User: My target is chorismate lyase from Streptomyces, possibly just one domain of it. What site does the minibinder face?

Target sequence: MLVCADGSTTVLLDALIGEPVSVQVDHQRRVPAARIRHIGCHILGASPDALVIDRQSSILTSGKDVISVNRVVIAGRDSQKLIPPLEQPLGPYLKTAGFTLTREPIAVSRDIWPLDSAAPECVSKKYIINCGSAGRVYVHEMFNPGFVPLRRDGSSV

Starting minibinder: SRRRRRQRLIARLRFFILFYEQFIEELERLAEEGGEENQEFAEELREQYEEAKRLLRRLLAEQ

Computed backbone of the complex, before any changes:
């Protein structure tokens, strides 16, 4: 599991910077897949009336700097079991819960970083975590350009 | 404050370097399969990666 919220990269950087990272869940709700039809129905394959979990979260340093913002949409027969506890990152949770996991990349692209009024560009990743018969998880990660820059001179840091 | 700013820069460079190294195979595959925009995106990230390594090496050498 490469670059996900729990990826070895974030754990290694915690050790290197001497600070653990934390997860802040900003929003979580259950909605019919039809309300987010492209993700719920087309990408995840849910029936239009099926309830999916739509969760938005942030990964933070201990100093409250946001490393990434993430949208997670969970669909499937056992989708409730795929919801991490509030403070636990998705990837480690799924591994320790014993689900069979495969990762299906969708895209890597430029996006607009939403937490800065200057609207700078950022790196964006989209992928599916396939949890077998338990369900499927859509992940959209956007990375703070202060941590993952796109330009040689992104800032004069 | 100056020392703290330098350490923060070092940490951010190390984070980006590790991020890119774990990501590089997926990025290269997308560049090979995609059009010119994907190739330019991959090249831009590779440039940032090489610059990050150079800058980190310089900062660590200054002690």
């Amino acid at each position: 599991m490469l670059v996900c919220a729990d990826g070895s990269t974030t754990v290694l950087l915690d050790a290197l910077i001497g600070e653990p990272v934390s997860v802040q869940v900003d929003h979580q709700r259950r909605v019919p897949a039809a309300r987010i039809r492209h993700i719920g129905c087309h990408i995840l394959g849910a029936s239009p009336d099926a309830l999916v979990i739509d969760r938005q979260s942030s990964i933070l340093t201990s100093g409250k700097d946001v490393i990434s913002v993430n949208r997670v949409v969970i669909a499937g027969r056992d989708s409730q079991k795929l919801i991490p506890p509030l403070e636990q990152p998705l990837g480690p949770y799924l591994k320790t819960a014993g689900f069979t996991l495969t990762r299906e990349p969708i895209a890597v692209s430029r996006d607009i970083w939403p937490l800065d009024s200057a609207a700078p560009e950022c790196v964006s990743k989209k992928y599916i975590i396939n949890c077998g018969s338990a369900g499927r998880v859509y992940v959209h990660e956007m990375f703070n350009p202060g941590f993952v820059p796109l330009r040689r001179d992104g800032s004069s840091v | 404050s100056r020392r703290r700013r330098r350490q923060r820069l070092i940490a951010r460079l190390r984070f980006f370097i590790l991020f890119y190294e774990q990501f590089i195979e997926e990025l290269e595959r997308l560049a090979e399969e995609g059009g010119e925009e994907n190739q330019e995106f991959a090249e831009e990230l590779r440039e940032q990666y090489e610059e990050a390594k150079r800058l980190l090496r310089r900062l660590l050498a200054e002690q």

Model: The site spans strands, neighbouring loops and a little helix, mixing hydrophobic side chains with charged ones, mostly basic. All structures and outcomes here are model predictions, not experimental measurements. The starting binder has no reliably predicted position on the target. Each mutant is compared with the parent, meaning the best design so far.

User: What does L30I do in the binder's first helix?

Model: Predicted affinity rises, and this mutant becomes the parent. The binder now takes a defined position, with I30 against target V108. Isoleucine branches closer to the backbone than leucine, which may fit that strand better.

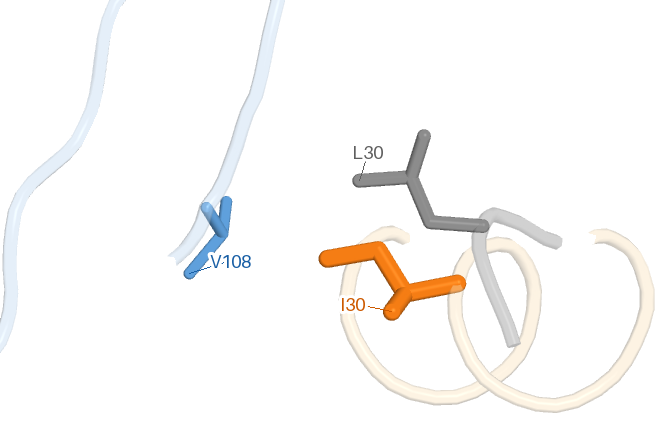
L30I beside target V108, with the old side chain gray, the new one orange and target residues blue. In every panel, a dashed line is a polar contact in that particular model; only those that persist from model to model count as bonds in the text.

User: And E25L, in the same helix?

Model: It is predicted to bind worse, so E25 stays. The glutamate has no consistent target partner, yet with leucine the binder's placement becomes uncertain. The contacts don't explain this.

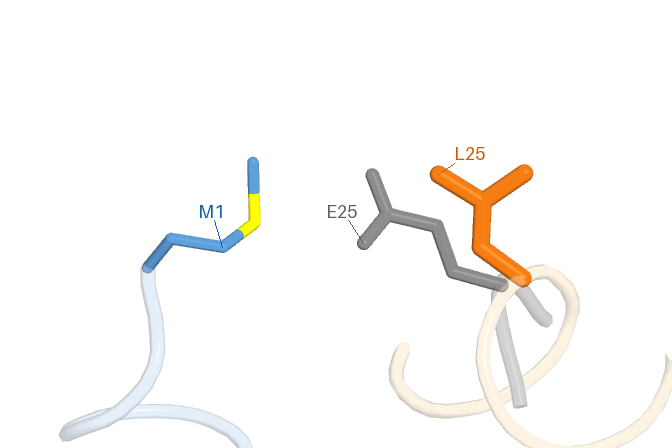
E25L, shown with target M1.

User: What about Q22W?

Model: By the model, this mutant is less likely to bind. Binder Q22 only grazes target V11, and with tryptophan no dependable complex emerges. The large ring may be hard to accommodate here, and the parent keeps glutamine.

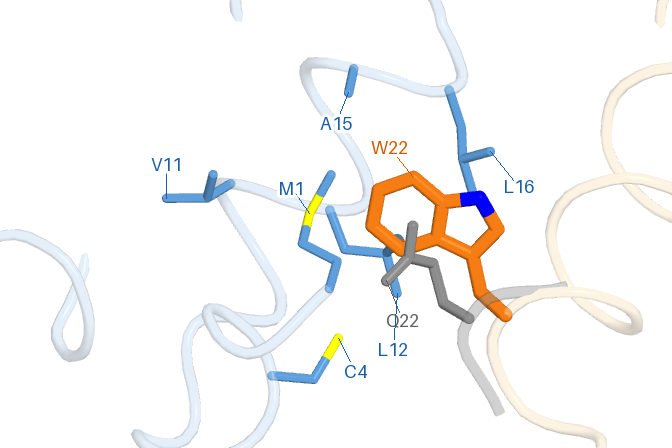
Q22W, with target residues including V11, L12 and A15.

User: How does L18M fare?

Model: Predicted affinity is about level, and the parent stands. Binder L18 rests on target A15, whereas methionine reaches target L12 and L16. Binder A11 and Q22 also pick up target I17 and V3, respectively, but this extra contact brings no evident benefit.

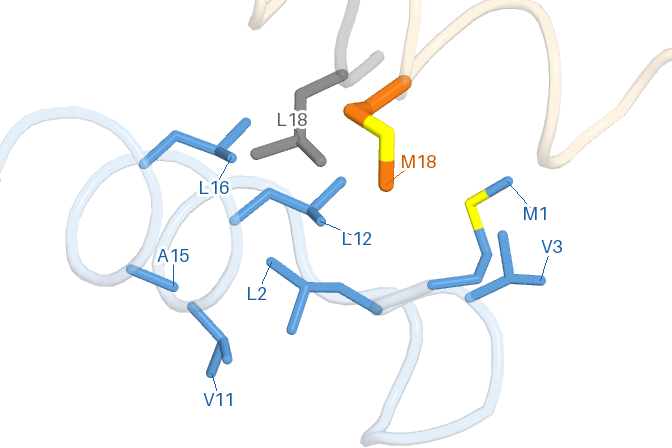
L18M, with target residues including L12, A15 and L16.

User: What happens with F19Y?

Model: The modelled interface deteriorates, so the swap is dropped. Binder F19 sits against target F143 and V148, while the tyrosine mutant cannot be placed reliably. Its added hydroxyl probably suits that hydrophobic patch poorly.

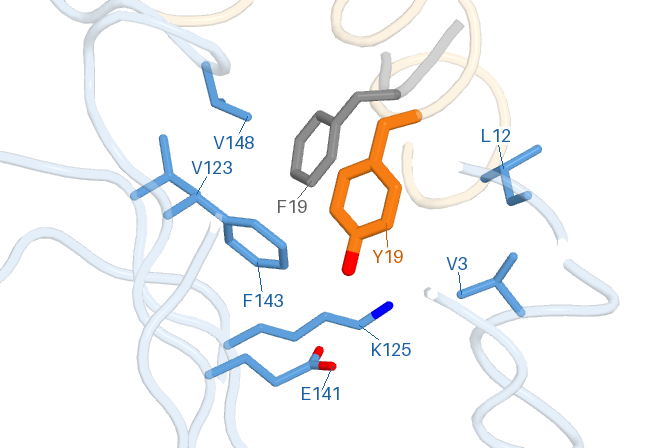
F19Y, with target residues including F143 and V148.

User: And F41Q, in the second helix?

Model: Predicted affinity falls sharply, and F41 stays. Its ring lies across target V108, S109, R110, V123 and L150. With glutamine the binder has no settled position, suggesting that a smaller, polar side chain cannot replace this broad packing surface.

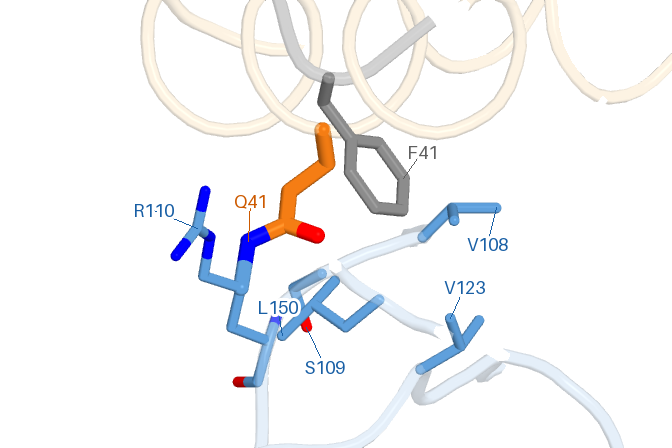
F41Q amid target V108, S109, R110, V123 and L150.

User: Back in the first helix, what does E26L do?

Model: The mutant is predicted to bind far worse and is set aside. Binder E26 forms salt bridges with target R103 and K125 and touches V108. Leucine cannot pair with those positive charges, a plausible reason why the docking becomes uncertain.

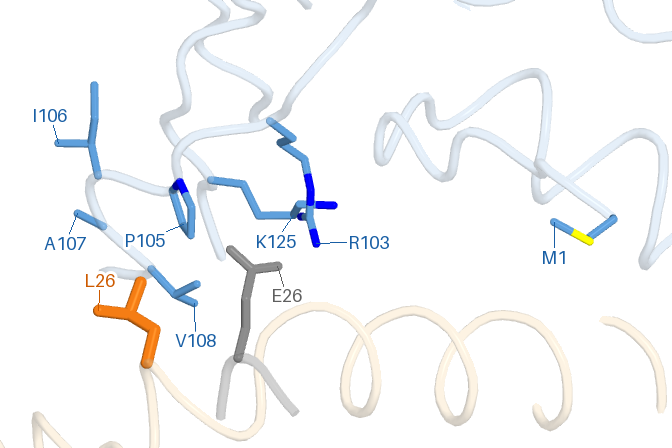
E26L, with target residues including R103, V108 and K125.

User: What about L18I?

Model: It is about as likely to bind as the parent, by the model, so L18 remains. Isoleucine gives up the contact with target A15 and finds no lasting replacement. Together with L18M, this suggests that position 18 contributes little.

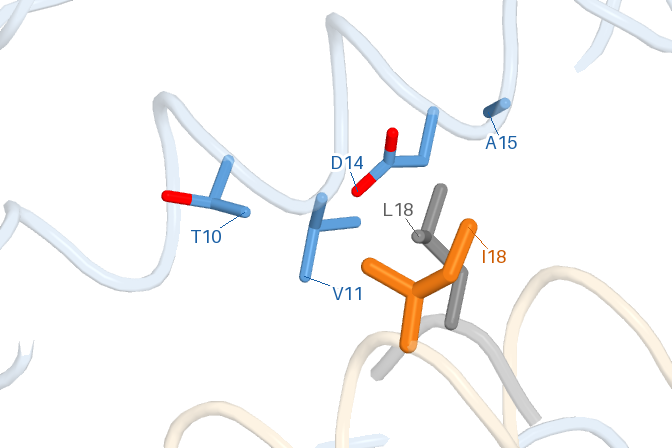
L18I, with target T10, V11, D14 and A15.

User: How does E26D compare?

Model: Predicted affinity falls, and this parent keeps E26. Glutamate bridges to target R103 and K125, but the aspartate mutant has no trustworthy placement. The charge is the same, so the shorter reach may be the difficulty in this parent.

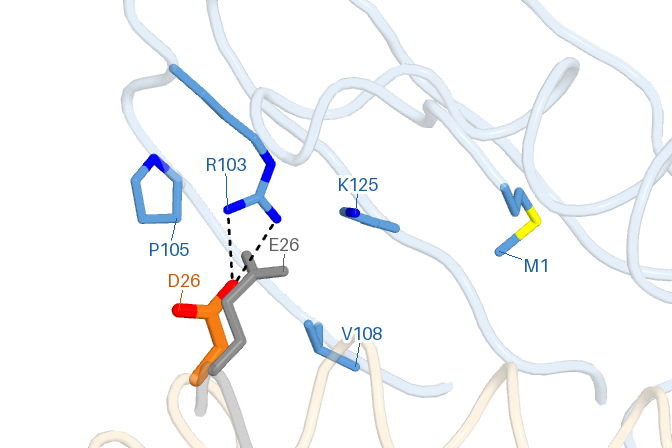
E26D, with target residues including R103, P105 and K125.

User: What does F16A do, also in the first helix?

Model: The modelled interface improves greatly, making this the new parent. Binder F16 presses on target V148 and P149, while alanine merely brushes F147 and P149. Binder Y20 now meets target V148 and hydrogen-bonds to the P149 backbone, and binder R12 trades its salt bridge with target D65 for a hydrogen bond to the G146 backbone. Binder I30 loses target V108, and binder F41 loses target V123. Removing the bulky ring may let the helix settle better against this loop.

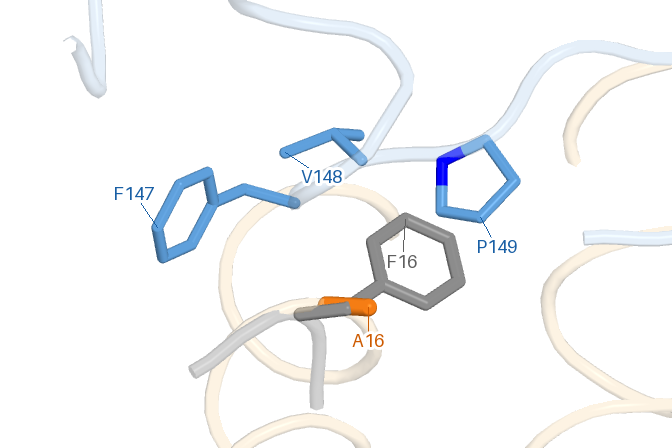
F16A beside target F147, V148 and P149.

User: And F41M?

Model: This one is predicted to bind worse, so phenylalanine is retained. Methionine keeps the contacts with target S109, R110 and L150 but exchanges V108 for V123. Being hydrophobic seems insufficient here, and the flat ring probably fits better.

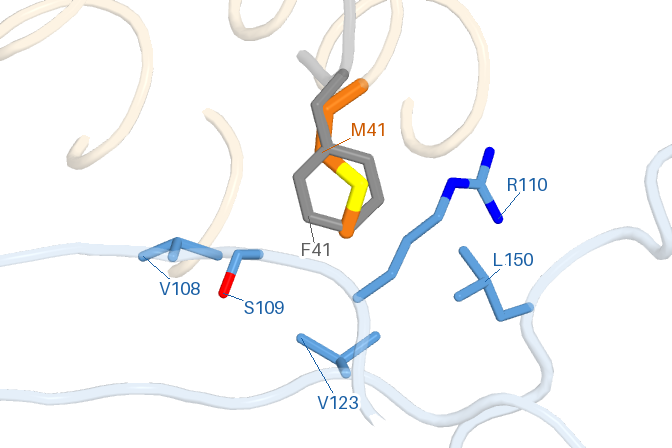
F41M, with target V108, S109, R110, V123 and L150.

User: What about F41Y together with E51R, both in the second helix?

Model: The pair is much less likely to bind, by the model, and neither swap is kept. Tyrosine preserves the ring's contacts and adds a hydrogen bond to the target S109 backbone. Binder E51 has a salt bridge with target R151, whereas arginine lies against the like-charged target R152. Binder R12 also loses its bond to target G146. Charge reversal is a plausible cause, but the two swaps' effects cannot be separated.

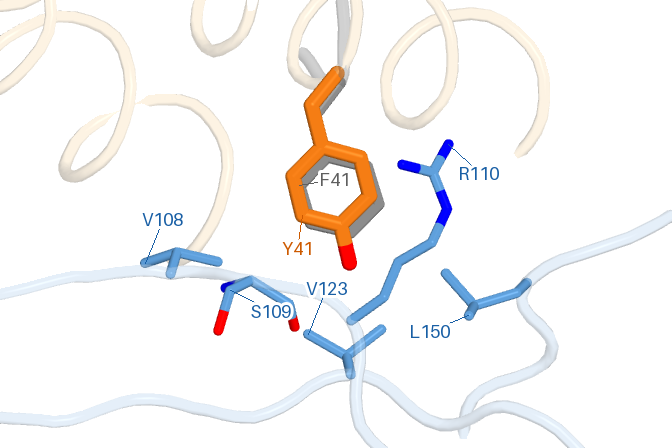
F41Y, with target V108, S109, R110, V123 and L150.

User: How does L27W fare in the first helix?

Model: The modelled interface deteriorates badly, so L27 stays. Leucine nestles against target V108, while tryptophan leaves the binder without a clear position. There is probably too little room for it.

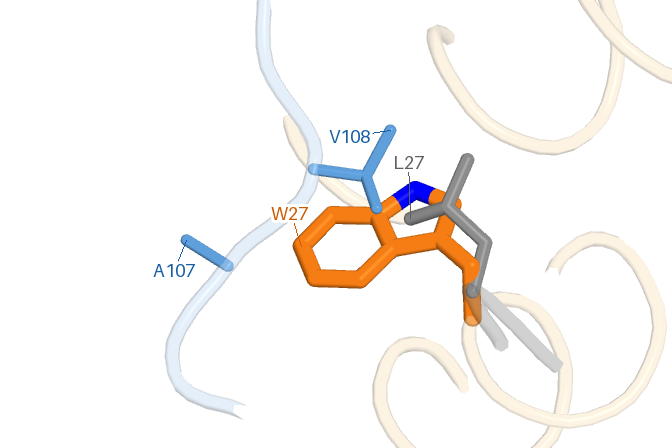
L27W beside target A107 and V108.

User: What happens when E26D comes with N38Q?

Model: Predicted affinity rises, and both swaps enter the parent. In the outgoing parent, E26 touches target P105 and V108 without its earlier salt bridges. Aspartate keeps P105 and pairs with target K125. Binder F23, R29 and I30 gain contacts with target K125, P105 and I106, respectively. Position 38, in the second helix, has no regular partner before or after. E26D alone lowers predicted affinity in the earlier parent, so the difference could reflect F16A, N38Q or both.

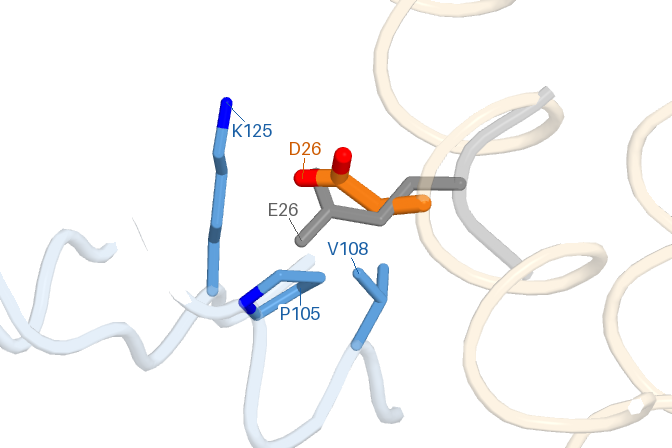
E26D beside target P105, V108 and K125.

User: And Q22T with E47D?

Model: Predicted binding is essentially unchanged, and neither is carried forward. Both glutamine and threonine at binder position 22 just skim target K125. In the second helix, E47's salt bridge with target R151 dwindles to a glancing contact. That bridge may be dispensable, unless the swaps offset each other.

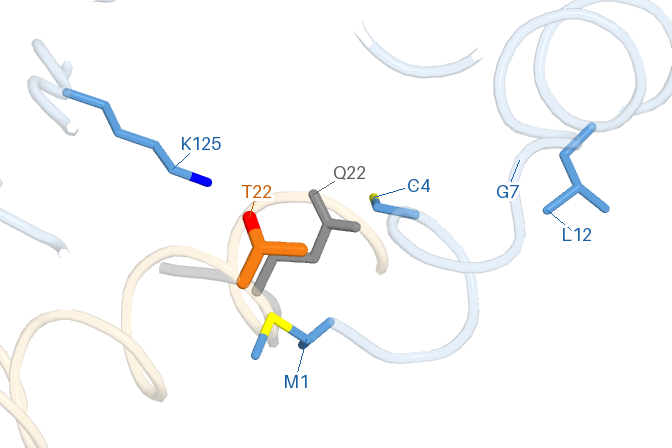
Q22T, with target residues including L12 and K125.

User: What does F19M do?

Model: The mutant is predicted to bind better and becomes the parent. Methionine holds on to target F143 and V148 while giving up L13, and binder R12 regains its salt bridge with target D65. A flexible, nonpolar chain may fit this patch more easily than either phenylalanine or tyrosine.

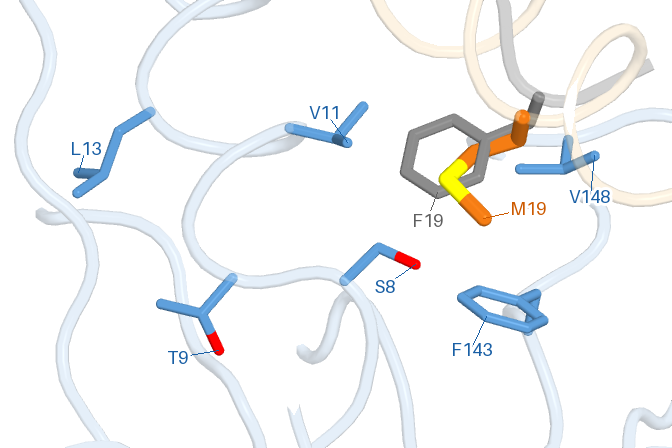
F19M, with target residues including L13, F143 and V148.

User: Which design comes out best overall?

Model: The one carrying F16A, F19M, E26D, L30I and N38Q. It is predicted to bind far better than the start, and its interface is modelled with confidence.

Final sequence: SRRRRRQRLIARLRFAILMYEQFIEDLERIAEEGGEEQQEFAEELREQYEEAKRLLRRLLAEQ

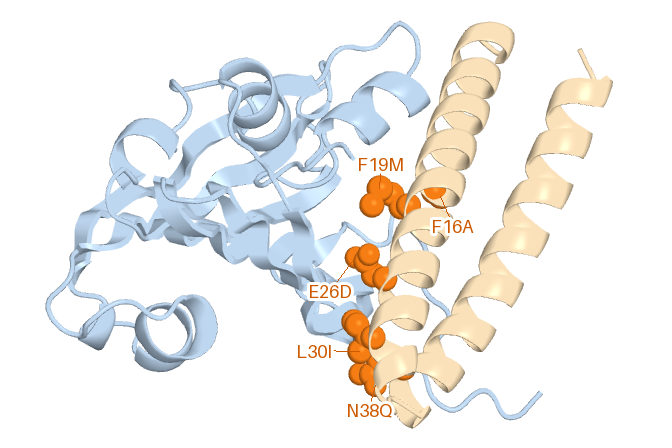
The final complex, with the target pale blue, the binder pale orange and side chains that differ from the start as orange spheres.

User: So what does this target want from a binder?

Model: The predictions favor a hydrophobic centre. In the binder's first helix, F15, M19, Y20 and F23 gather around target V148, with M19 and F23 also on target F143. Binder L27 meets target V108, and binder I30 covers target P105 to A107. From the second helix, F41 spans target V108 to R110 and L150, where phenylalanine is preferred to methionine or glutamine.

Around that centre, they favor complementary charges: binder D26 with target R103 and K125, binder E44 with target R110, binder E51 with target R151, and binder R12 with target D65. Binder Y20 and Q48 add hydrogen bonds to the target's loop backbone.

They also favor a small residue at binder position 16 and a flexible, nonpolar one at 19, while 18 is tolerant. They argue against tryptophan at 22 or 27, tyrosine at 19, leucine at 25 or 26, and F41Y combined with E51R. The preferred length of the acid at 26 appears to depend on the rest of the binder.